Interviewer: The target is a putative LexA family transcriptional regulator from an unclassified member of the Caudoviricetes, and the sequence may be one domain of it. Every structure here is modelled, and every verdict on binding comes from a computed interface score, not a measurement.
Target: MQELTQSQQIVLDAIVLLWERQGYPPTQYEIAAETKKSPQATYFTIGILHKKGYIEKHKHKARSIRVMHTNGSENE
Starting binder, an antibody Fv: VH: QVQLVQSGAEVKKPGSSVKVSCKASGYTFTSYSMHWVRQAPGQGLEWIGYILPKYGETEYNQNFKDKATITADESTNTAYMELSSLRSEDTAFYFCARARIFNKYWGQGTTVTVSS VL: DIQLTQSPSSLSASVGDRVTMSCKSSQSLSGYDDYIVTLAWYQQKPGKAPKLLIYWADVLESGVPSRFSGSGSGTDFTLTISSLQPEDIATYYCHQSSPGRTFGGGTKLEIK

Backbone model:
């Protein structure tokens, strides 16, 4: 499992937190607001999280992110 | 490595209270919810509630709103659950669990025994 | 609130058997679509904390043997053990976490 940069980890943590709070997947705009980053930077980071296998998502569906892995040694 | 270590077993009299701790390590404590789950002897699992430590936000199972108080101390990475007005039916194992939507990481459990 | 009903409440099978157990939800868990279903399966052995087996209804957790699988959508979900092993003696719980947080009553699995 490729490790995340600190900024990538911050975005992943925000996805999990927002899901826990609201009970459904956050949009990129909600994630951007939580992390205080631009929607554009958030979108690119989400793409990196997807490529590294930490999330899955459906193209062109706003609330389709689901978390597959988080930080920790259990992910190998 | 993520670890959740709970405080030791408690024996309490009816009418008293107990505070169970869950010390977290190996992750950013404030970024994930901490959940509490009860299991009476020989019974199933029952969700009590959670805390989001970053915001101090809690949610409780309706059956526990007047029984349990969940708190967190960010300086020690520790979540707490206090049970008040203990009765014999509060005798159970109590688990903490870190959720990432699903409860991957669990504490070892704390036995609370309420007897006269 | 959502109720999860597990059946059977107890089950006895032989080593090597294919084992299935059911979890039925009082409401559809496919609120956004079948892809986003917070249905999970946990294994619990006596005196131990529960262990996550399956999440998102059908995704196998890391380190869990491939003989375990999950299926289902909407209100009906199934956990399958393709070839029962002695170490699979446990109680199995389903759980949902959107909306609310609910455990099923459990299915106790024993070896004949």
């Amino acid at each position: 499992m490729q490790e995340l940069t600190q900024s990538q980890q911050i975005v992943l943590d925000a996805i999990v937190l927002l899901w826990e709070r609201q009970g459904y997947p956050p949009t990129q705009y909600e994630i951007a607001a939580e992390t205080k980053k631009s929607p554009q930077a958030t979108y690119f980071t989400i793409g990196i999280l997807h490529k590294k296998g930490y999330i899955e998502k459906h193209k062109h569906k706003a609330r389709s992110i689901r978390v597959m892995h988080t930080n920790g040694s259990e992910n190998e | 490595q993520v670890q959740l270590v709970q405080s030791g077993a408690e024996v309490k009299k009816p009418g008293s209270s107990v505070k169970v701790s869950c010390k977290a390590s190996g992750y950013t404590f404030t970024s994930y919810s901490m959940h509490w789950v009860r299991q009476a002897p020989g019974q199933g699992l029952e969700w009590i509630g959670y805390i989001l430590p970053k915001y101090g936000e809690t949610e409780y199972n309706q059956n526990f709103k007047d029984k349990a108080t969940i708190t967190a101390d960010e300086s020690t990475n520790t979540a707490y659950m206090e049970l008040s007005s203990l009765r014999s039916e509060d005798t159970a194992f109590y688990f903490c669990a870190r959720a990432r939507i699903f409860n991957k990481y669990w504490g070892q459990g704390t036995t609370v025994t309420v007897s006269s | 609130d959502i109720q999860l009903t597990q059946s059977p409440s107890s089950l006895s099978a032989s080593v090597g058997d294919r084992v299935t157990m059911s979890c039925k939800s009082s409401q559809s868990l496919s609120g956004y679509d079948d892809y986003i279903v917070t249905l999970a399966w946990y294994q619990q052995k006596p005196g131990k904390a529960p262990k996550l087996l399956i999440y998102w209804a059908d995704v196998l957790e890391s380190g869990v043997p491939s003989r375990f699988s999950g299926s289902g959508s909407g209100t009906d979900f199934t956990l399958t053990i393709s070839s029962l092993q002695p170490e699979d003696i446990a109680t199995y719980y389903c759980h949902q976490s959107s909306p609310g947080r609910t455990f099923g009553g459990g299915t106790k699995l024993e070896i004949k």
Residues are numbered straight along each chain. Would heavy-chain I101F/light-chain Y32K damage the interface between this binder and the target?

Designer: Yes, predicted binding suffers badly. In the incumbent, heavy-chain I101, in CDR-H3, lies against target W19 and V67, and its backbone hydrogen-bonds to E20. Light-chain Y32, in CDR-L1, rests on target R63. With both substitutions the model can't place the binder confidently, so there are no new contacts to trust. The larger phenylalanine may not fit isoleucine's place, but the lysine could share the blame.

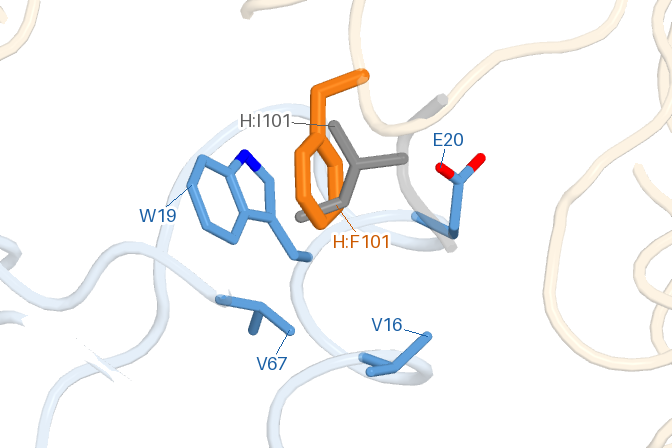
Heavy-chain I101F beside target V16, W19, E20 and V67, with the old side chain gray, the new one orange and the target blue. Here and below, any dashes link polar atoms that lie close in one sampled model; the description keeps to bonds found in a majority of the models.

Interviewer: The incumbent stands, then. Does binding survive heavy-chain Y32H/light-chain Y35F/light-chain T38Y intact?

Designer: Yes, it is predicted to hold about level, so the incumbent stays. In CDR-H1, Y32 hydrogen-bonds to target D13 and covers V16; H32 only grazes that area. In CDR-L1, F35 lacks tyrosine's hydroxyl and loses the side-chain hydrogen bonds to the backbone of E56 and K57, but still covers E56, H58 and R66. Y38 stays on W19, as T38 did. Heavy-chain Y50 gains a hydrogen bond to the backbone of E20, which may offset some of the loss.

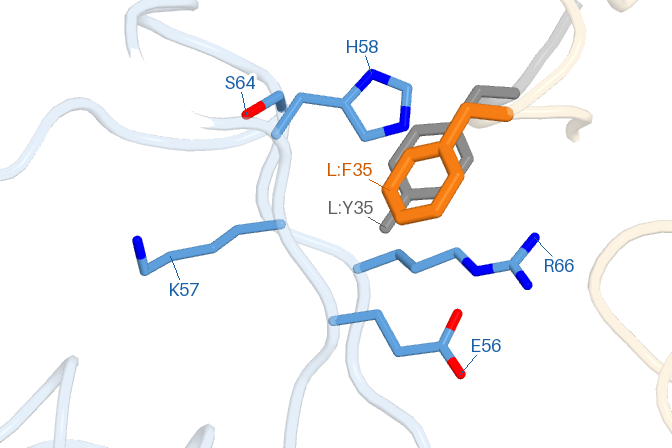
Light-chain Y35F beside target E56, K57, H58, S64 and R66.

Interviewer: What's the likely effect of heavy-chain R100S/light-chain Y32P?

Designer: Likely a loss in binding, so the incumbent stays. R100, in CDR-H3, rests on target T70; S100 touches E20 instead. P32 still meets R63 and adds Y24. The whole pose shifts, though: heavy-chain K54 swaps its salt bridge with E34 for one with D13, and L52 and Y55 both leave R21. Serine may simply be too short to hold arginine's place, though the proline came with it.

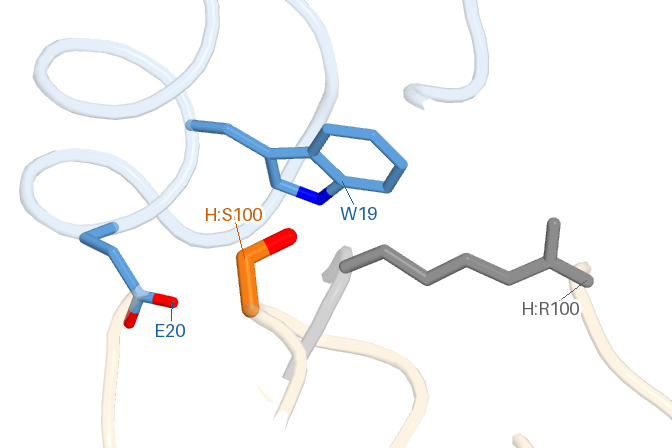
Heavy-chain R100S near target W19 and E20, with the old binder laid onto the new pose.

Interviewer: Suppose heavy-chain Y32H/I101Y were present. Would this binder become a poorer binder of the target?

Designer: Yes, a much poorer one, by prediction, and the incumbent stays. Again the model finds no placement it trusts, so the fate of I101's contacts with W19, V67 and E20 can't be read. Y32H held level in round two, in other company, so suspicion falls on I101Y. Like phenylalanine, tyrosine is a bulky ring where a compact side chain sat.

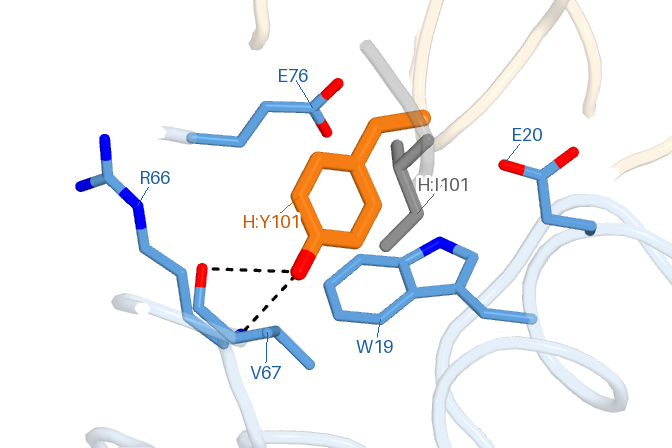
Heavy-chain I101Y near target W19, E20, R66, V67 and E76.

Interviewer: Would heavy-chain S33F/K54Y/Y55N damage the interface?

Designer: Yes, binding likely suffers, and the incumbent stays. S33, in CDR-H1, trades its hydrogen bond to target E20 for F33's contact with L17, E20 and R21. In CDR-H2, K54 gives up its salt bridge with E34, and Y54 finds no lasting partner. Y55 covers L17 and R21 and hydrogen-bonds to E34; N55 only brushes R21. A neutral tyrosine can't replace lysine's charge opposite E34, which may be part of the cost.

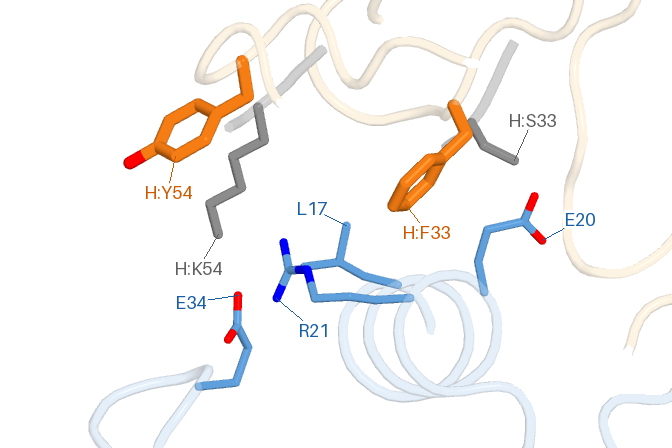
Heavy-chain S33F and K54Y around target L17, E20, R21 and E34.

Interviewer: Does binding survive heavy-chain Y32H/light-chain S62R/light-chain S97N intact?

Designer: Yes, and it is predicted to improve, so this becomes the incumbent. H32 again touches D13, V16 and L17 only lightly. In CDR-L2, S62 reaches nothing, while R62 rests on target T70. In CDR-L3, N97 just grazes W19, where S97 had no steady contact. Arginine's greater reach may help, but the three arrived together.

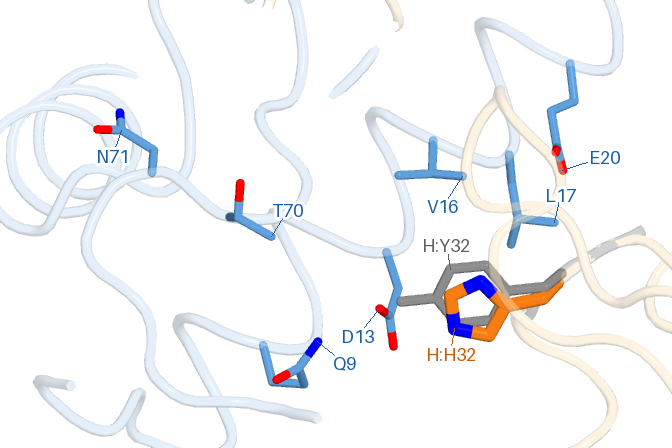
Heavy-chain Y32H near target Q9, D13, V16, L17, E20, T70 and N71.

Interviewer: What's the likely effect of heavy-chain L52R/light-chain D33I on that new incumbent?

Designer: Likely no real change, so the incumbent stays. L52, in CDR-H2, lies against target R21. R52 moves to L17 and forms a salt bridge with E20, but sits near R21 with the same charge, so attraction and repulsion may offset each other. In CDR-L1, I33 still touches K61 but loses D33's salt bridge. Heavy-chain K54 also loses its salt bridge with E34.

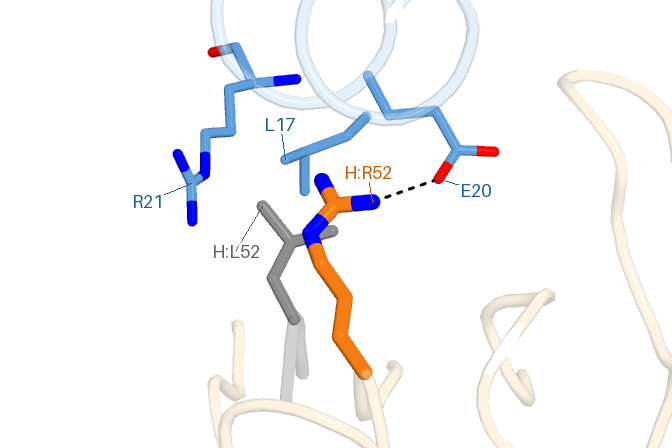
Heavy-chain L52R between target L17, E20 and R21.

Interviewer: Suppose heavy-chain Y50H/R100Y were present. Would this binder become a poorer binder of the target?

Designer: No, a better one, by prediction, and it becomes the incumbent. In CDR-H2, H50 loses Y50's hydrogen bond to the backbone of E20. In CDR-H3, R100 had come to touch V16 and H69, with its backbone bonded to H69. Y100 covers V16, V67 and T70, and its side chain hydrogen-bonds to the backbone of V67 and M68. Tyrosine can offer both a ring and a polar group here, a plausible source of the gain.

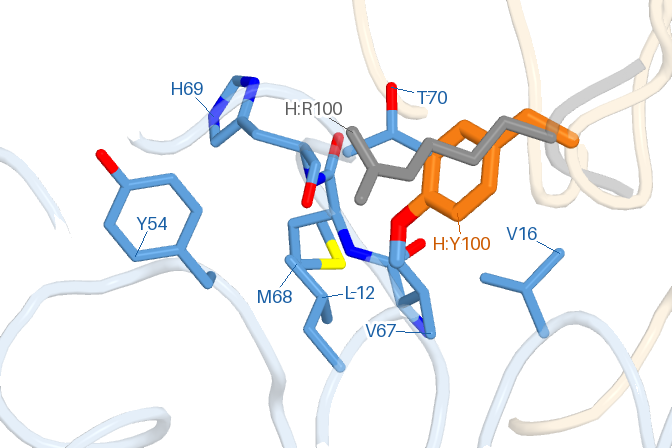
Heavy-chain R100Y near target L12, V16, Y54, V67, M68, H69 and T70.

Interviewer: Would heavy-chain T30D/E57D damage the interface?

Designer: Yes, binding likely suffers, and the incumbent stays. In CDR-H2, E57 forms a salt bridge with target R21. D57 has the same charge on a shorter side chain and only skims it, which may be the cost. T30, in CDR-H1, had a slight touch on L17 that D30 loses. Heavy-chain R98 gains a salt bridge with E74 but drops its hydrogen bond to T70.

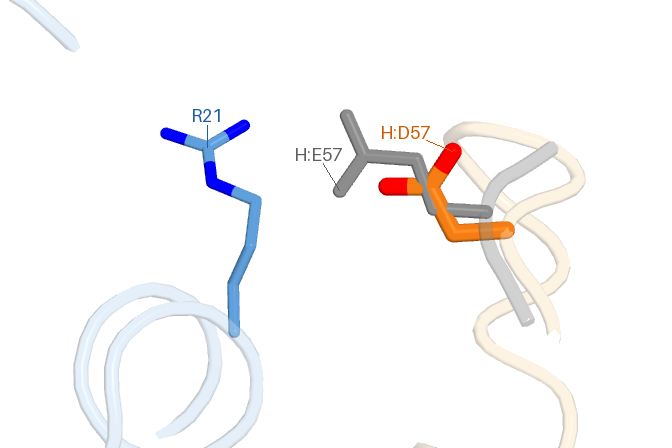
Heavy-chain E57D facing target R21.

Interviewer: Does binding survive heavy-chain L52Y/heavy-chain R98S/light-chain V59H intact?

Designer: No, it is predicted to weaken, and the incumbent stays. Y52 keeps E20 and gains L17 but leaves R21. In CDR-H3, S98 loses R98's hydrogen bond to T70. In CDR-L2, H59 stays on M68 and adds a hydrogen bond to R66. Elsewhere, heavy-chain H35 loses its hydrogen bond to E20. Tyrosine's bulk may suit position 52 less well than leucine, but this round can't isolate it.

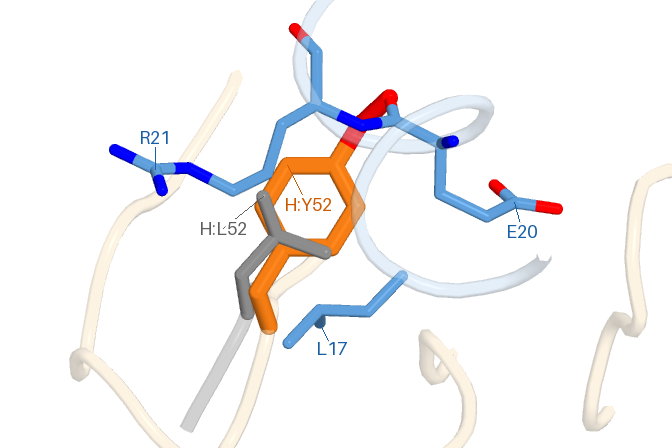
Heavy-chain L52Y near target L17, E20 and R21.

Interviewer: What's the likely effect of heavy-chain H32R/heavy-chain Y55W/light-chain Y35W?

Designer: Likely a gain in binding, and this becomes the incumbent. R32 forms a salt bridge with target D13 and rests on T70, where H32 made only glancing contact. W55 still covers L17, R21 and E34, without Y55's hydrogen bond to E34. W35 spreads over E56, K57, H58, S64 and R66, and its side chain bonds to the backbone of S64. Arginine's charge opposite D13 is a likely contributor, though no substitution is isolated.

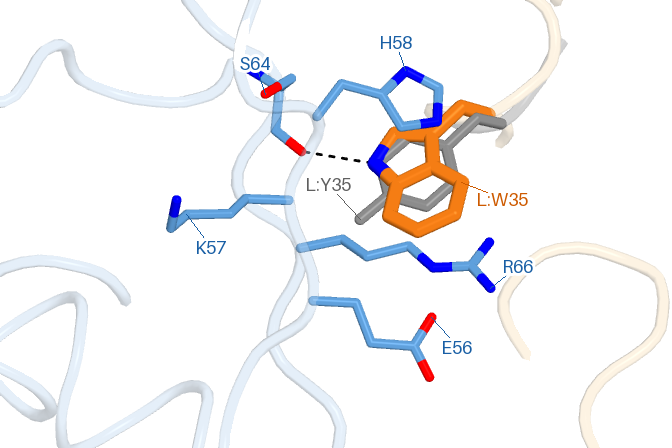
Light-chain Y35W against target E56, K57, H58, S64 and R66.

Interviewer: Suppose heavy-chain H50Y/N103L were present. Would this binder become a poorer binder of the target?

Designer: No, about as good as before, by prediction, so the incumbent stays. Y50 regains the hydrogen bond to the backbone of E20, but H35 loses its own to E20. Position 103, in CDR-H3, has no steady contact either way. R32 adds a salt bridge with E74 and leaves T70. Since histidine and tyrosine look interchangeable at 50, round eight's gain more plausibly rests on R100Y, though that remains unproven.

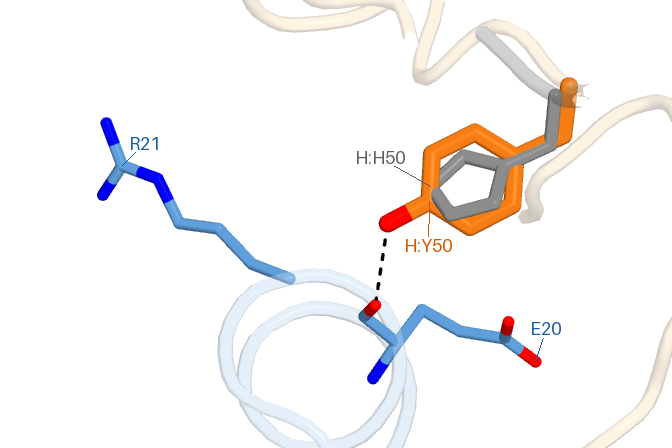
Heavy-chain H50Y near target E20 and R21.

Interviewer: Would heavy-chain T30V/heavy-chain S31Q/light-chain T38Y damage the interface?

Designer: Yes, binding likely suffers, and the incumbent stays. Yet the altered residues keep their partners: V30 skims L17, Q31 rests on D13 and Y38 on W19. The losses are elsewhere in the light chain, where I36 leaves S64 and S98 drops its hydrogen bond to the backbone of G23. The contacts don't show which substitution is responsible.

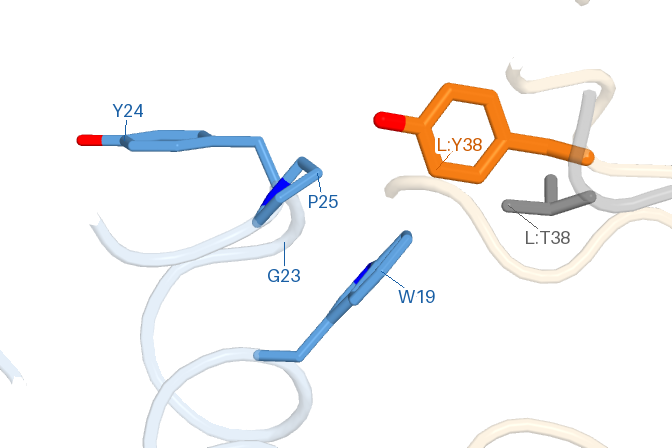
Light-chain T38Y near target W19, G23, Y24 and P25.

Interviewer: Does binding survive heavy-chain L52Y/Y105R intact?

Designer: No, it is predicted to weaken severely, and the incumbent stays. L52 covers E20 and R21; Y52 has only a faint touch on L17. In CDR-H3, Y105 hydrogen-bonds to the backbone of E74, while R105 bonds to the backbone of N75 and rests on that residue. Position 105 thus keeps a foothold, so the lost cover at 52 may matter more, though the two came together.

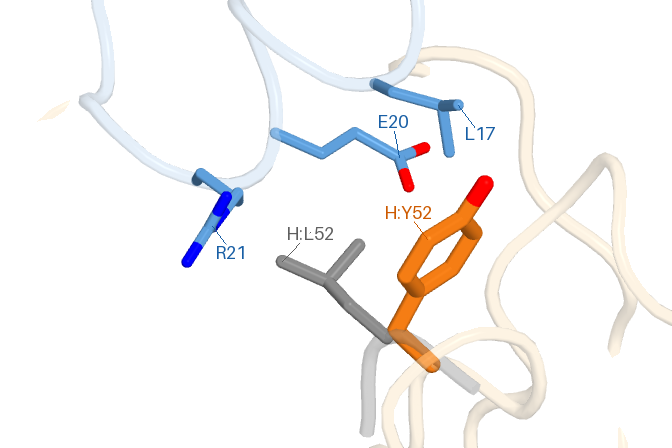
Heavy-chain L52Y near target L17, E20 and R21.

Interviewer: What's the likely effect of heavy-chain S33K/light-chain Y32E/light-chain D33Y?

Designer: Likely a large loss in binding, so the incumbent stays. K33 keeps hold of E20. E32 loses Y32's contact with R63. Y33 touches K61, R63 and S64 and bonds to the backbone of A62, but gives up D33's salt bridge with K61. Losing that charge pair may hurt, yet the contacts don't fully explain so large a drop.

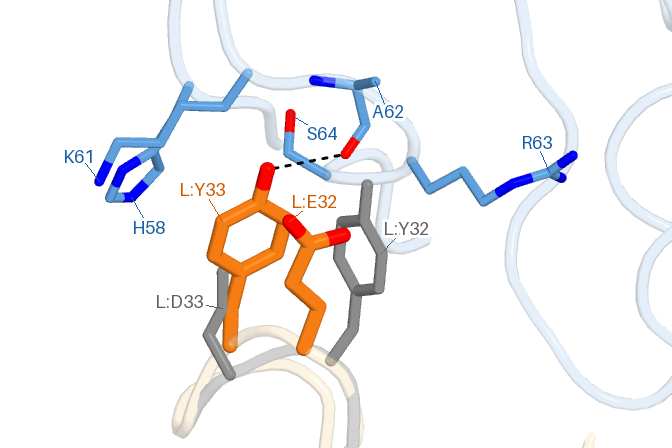
Light-chain Y32E and D33Y near target H58, K61, A62, R63 and S64.

Interviewer: Which design stands at the end?

Designer: The incumbent from round eleven, predicted to be far better than the start. It carries heavy-chain Y32R, Y50H, Y55W and R100Y, with light-chain Y35W, S62R and S97N.
Final binder: VH: QVQLVQSGAEVKKPGSSVKVSCKASGYTFTSRSMHWVRQAPGQGLEWIGHILPKWGETEYNQNFKDKATITADESTNTAYMELSSLRSEDTAFYFCARAYIFNKYWGQGTTVTVSS VL: DIQLTQSPSSLSASVGDRVTMSCKSSQSLSGYDDWIVTLAWYQQKPGKAPKLLIYWADVLERGVPSRFSGSGSGTDFTLTISSLQPEDIATYYCHQNSPGRTFGGGTKLEIK

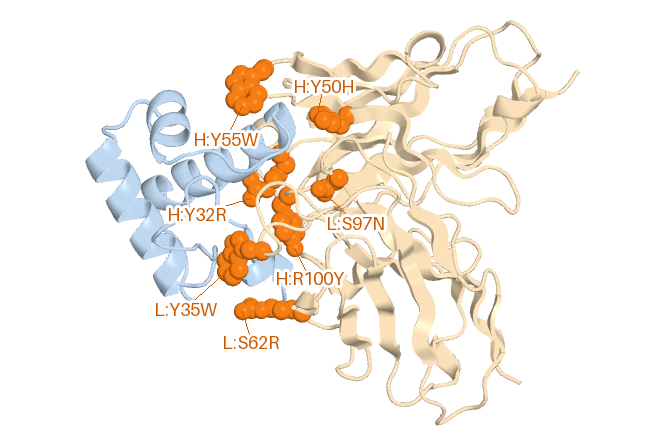
The whole final complex, with the target pale blue, the binder pale orange and the side chains that differ from the start as orange spheres.

Interviewer: What does this target want from a binder?

Designer: The predictions favor a compact, greasy residue at heavy-chain 101, against W19 and V67; both aromatic replacements came with large losses. They favor leucine over tyrosine at heavy-chain 52, while arginine there held level. Heavy-chain 100 seems to suit tyrosine, and serine fared poorly.

Charge should match the target: arginine at heavy-chain 32 for D13, lysine at 54 for E34, and full-length glutamate at 57 for R21. In the light chain, keep tyrosine at 32 by R63, since every replacement sat in a losing round. Tryptophan at 35 gives broad cover from E56 to R66, and arginine at 62 reaches the target where serine doesn't. Aspartate at 33 pairs with K61, though isoleucine was tolerated once.

Avoid bulky rings at heavy-chain 101 and shortened or neutral stand-ins for the charged residues. Most substitutions traveled in groups, so these are leanings, not proofs.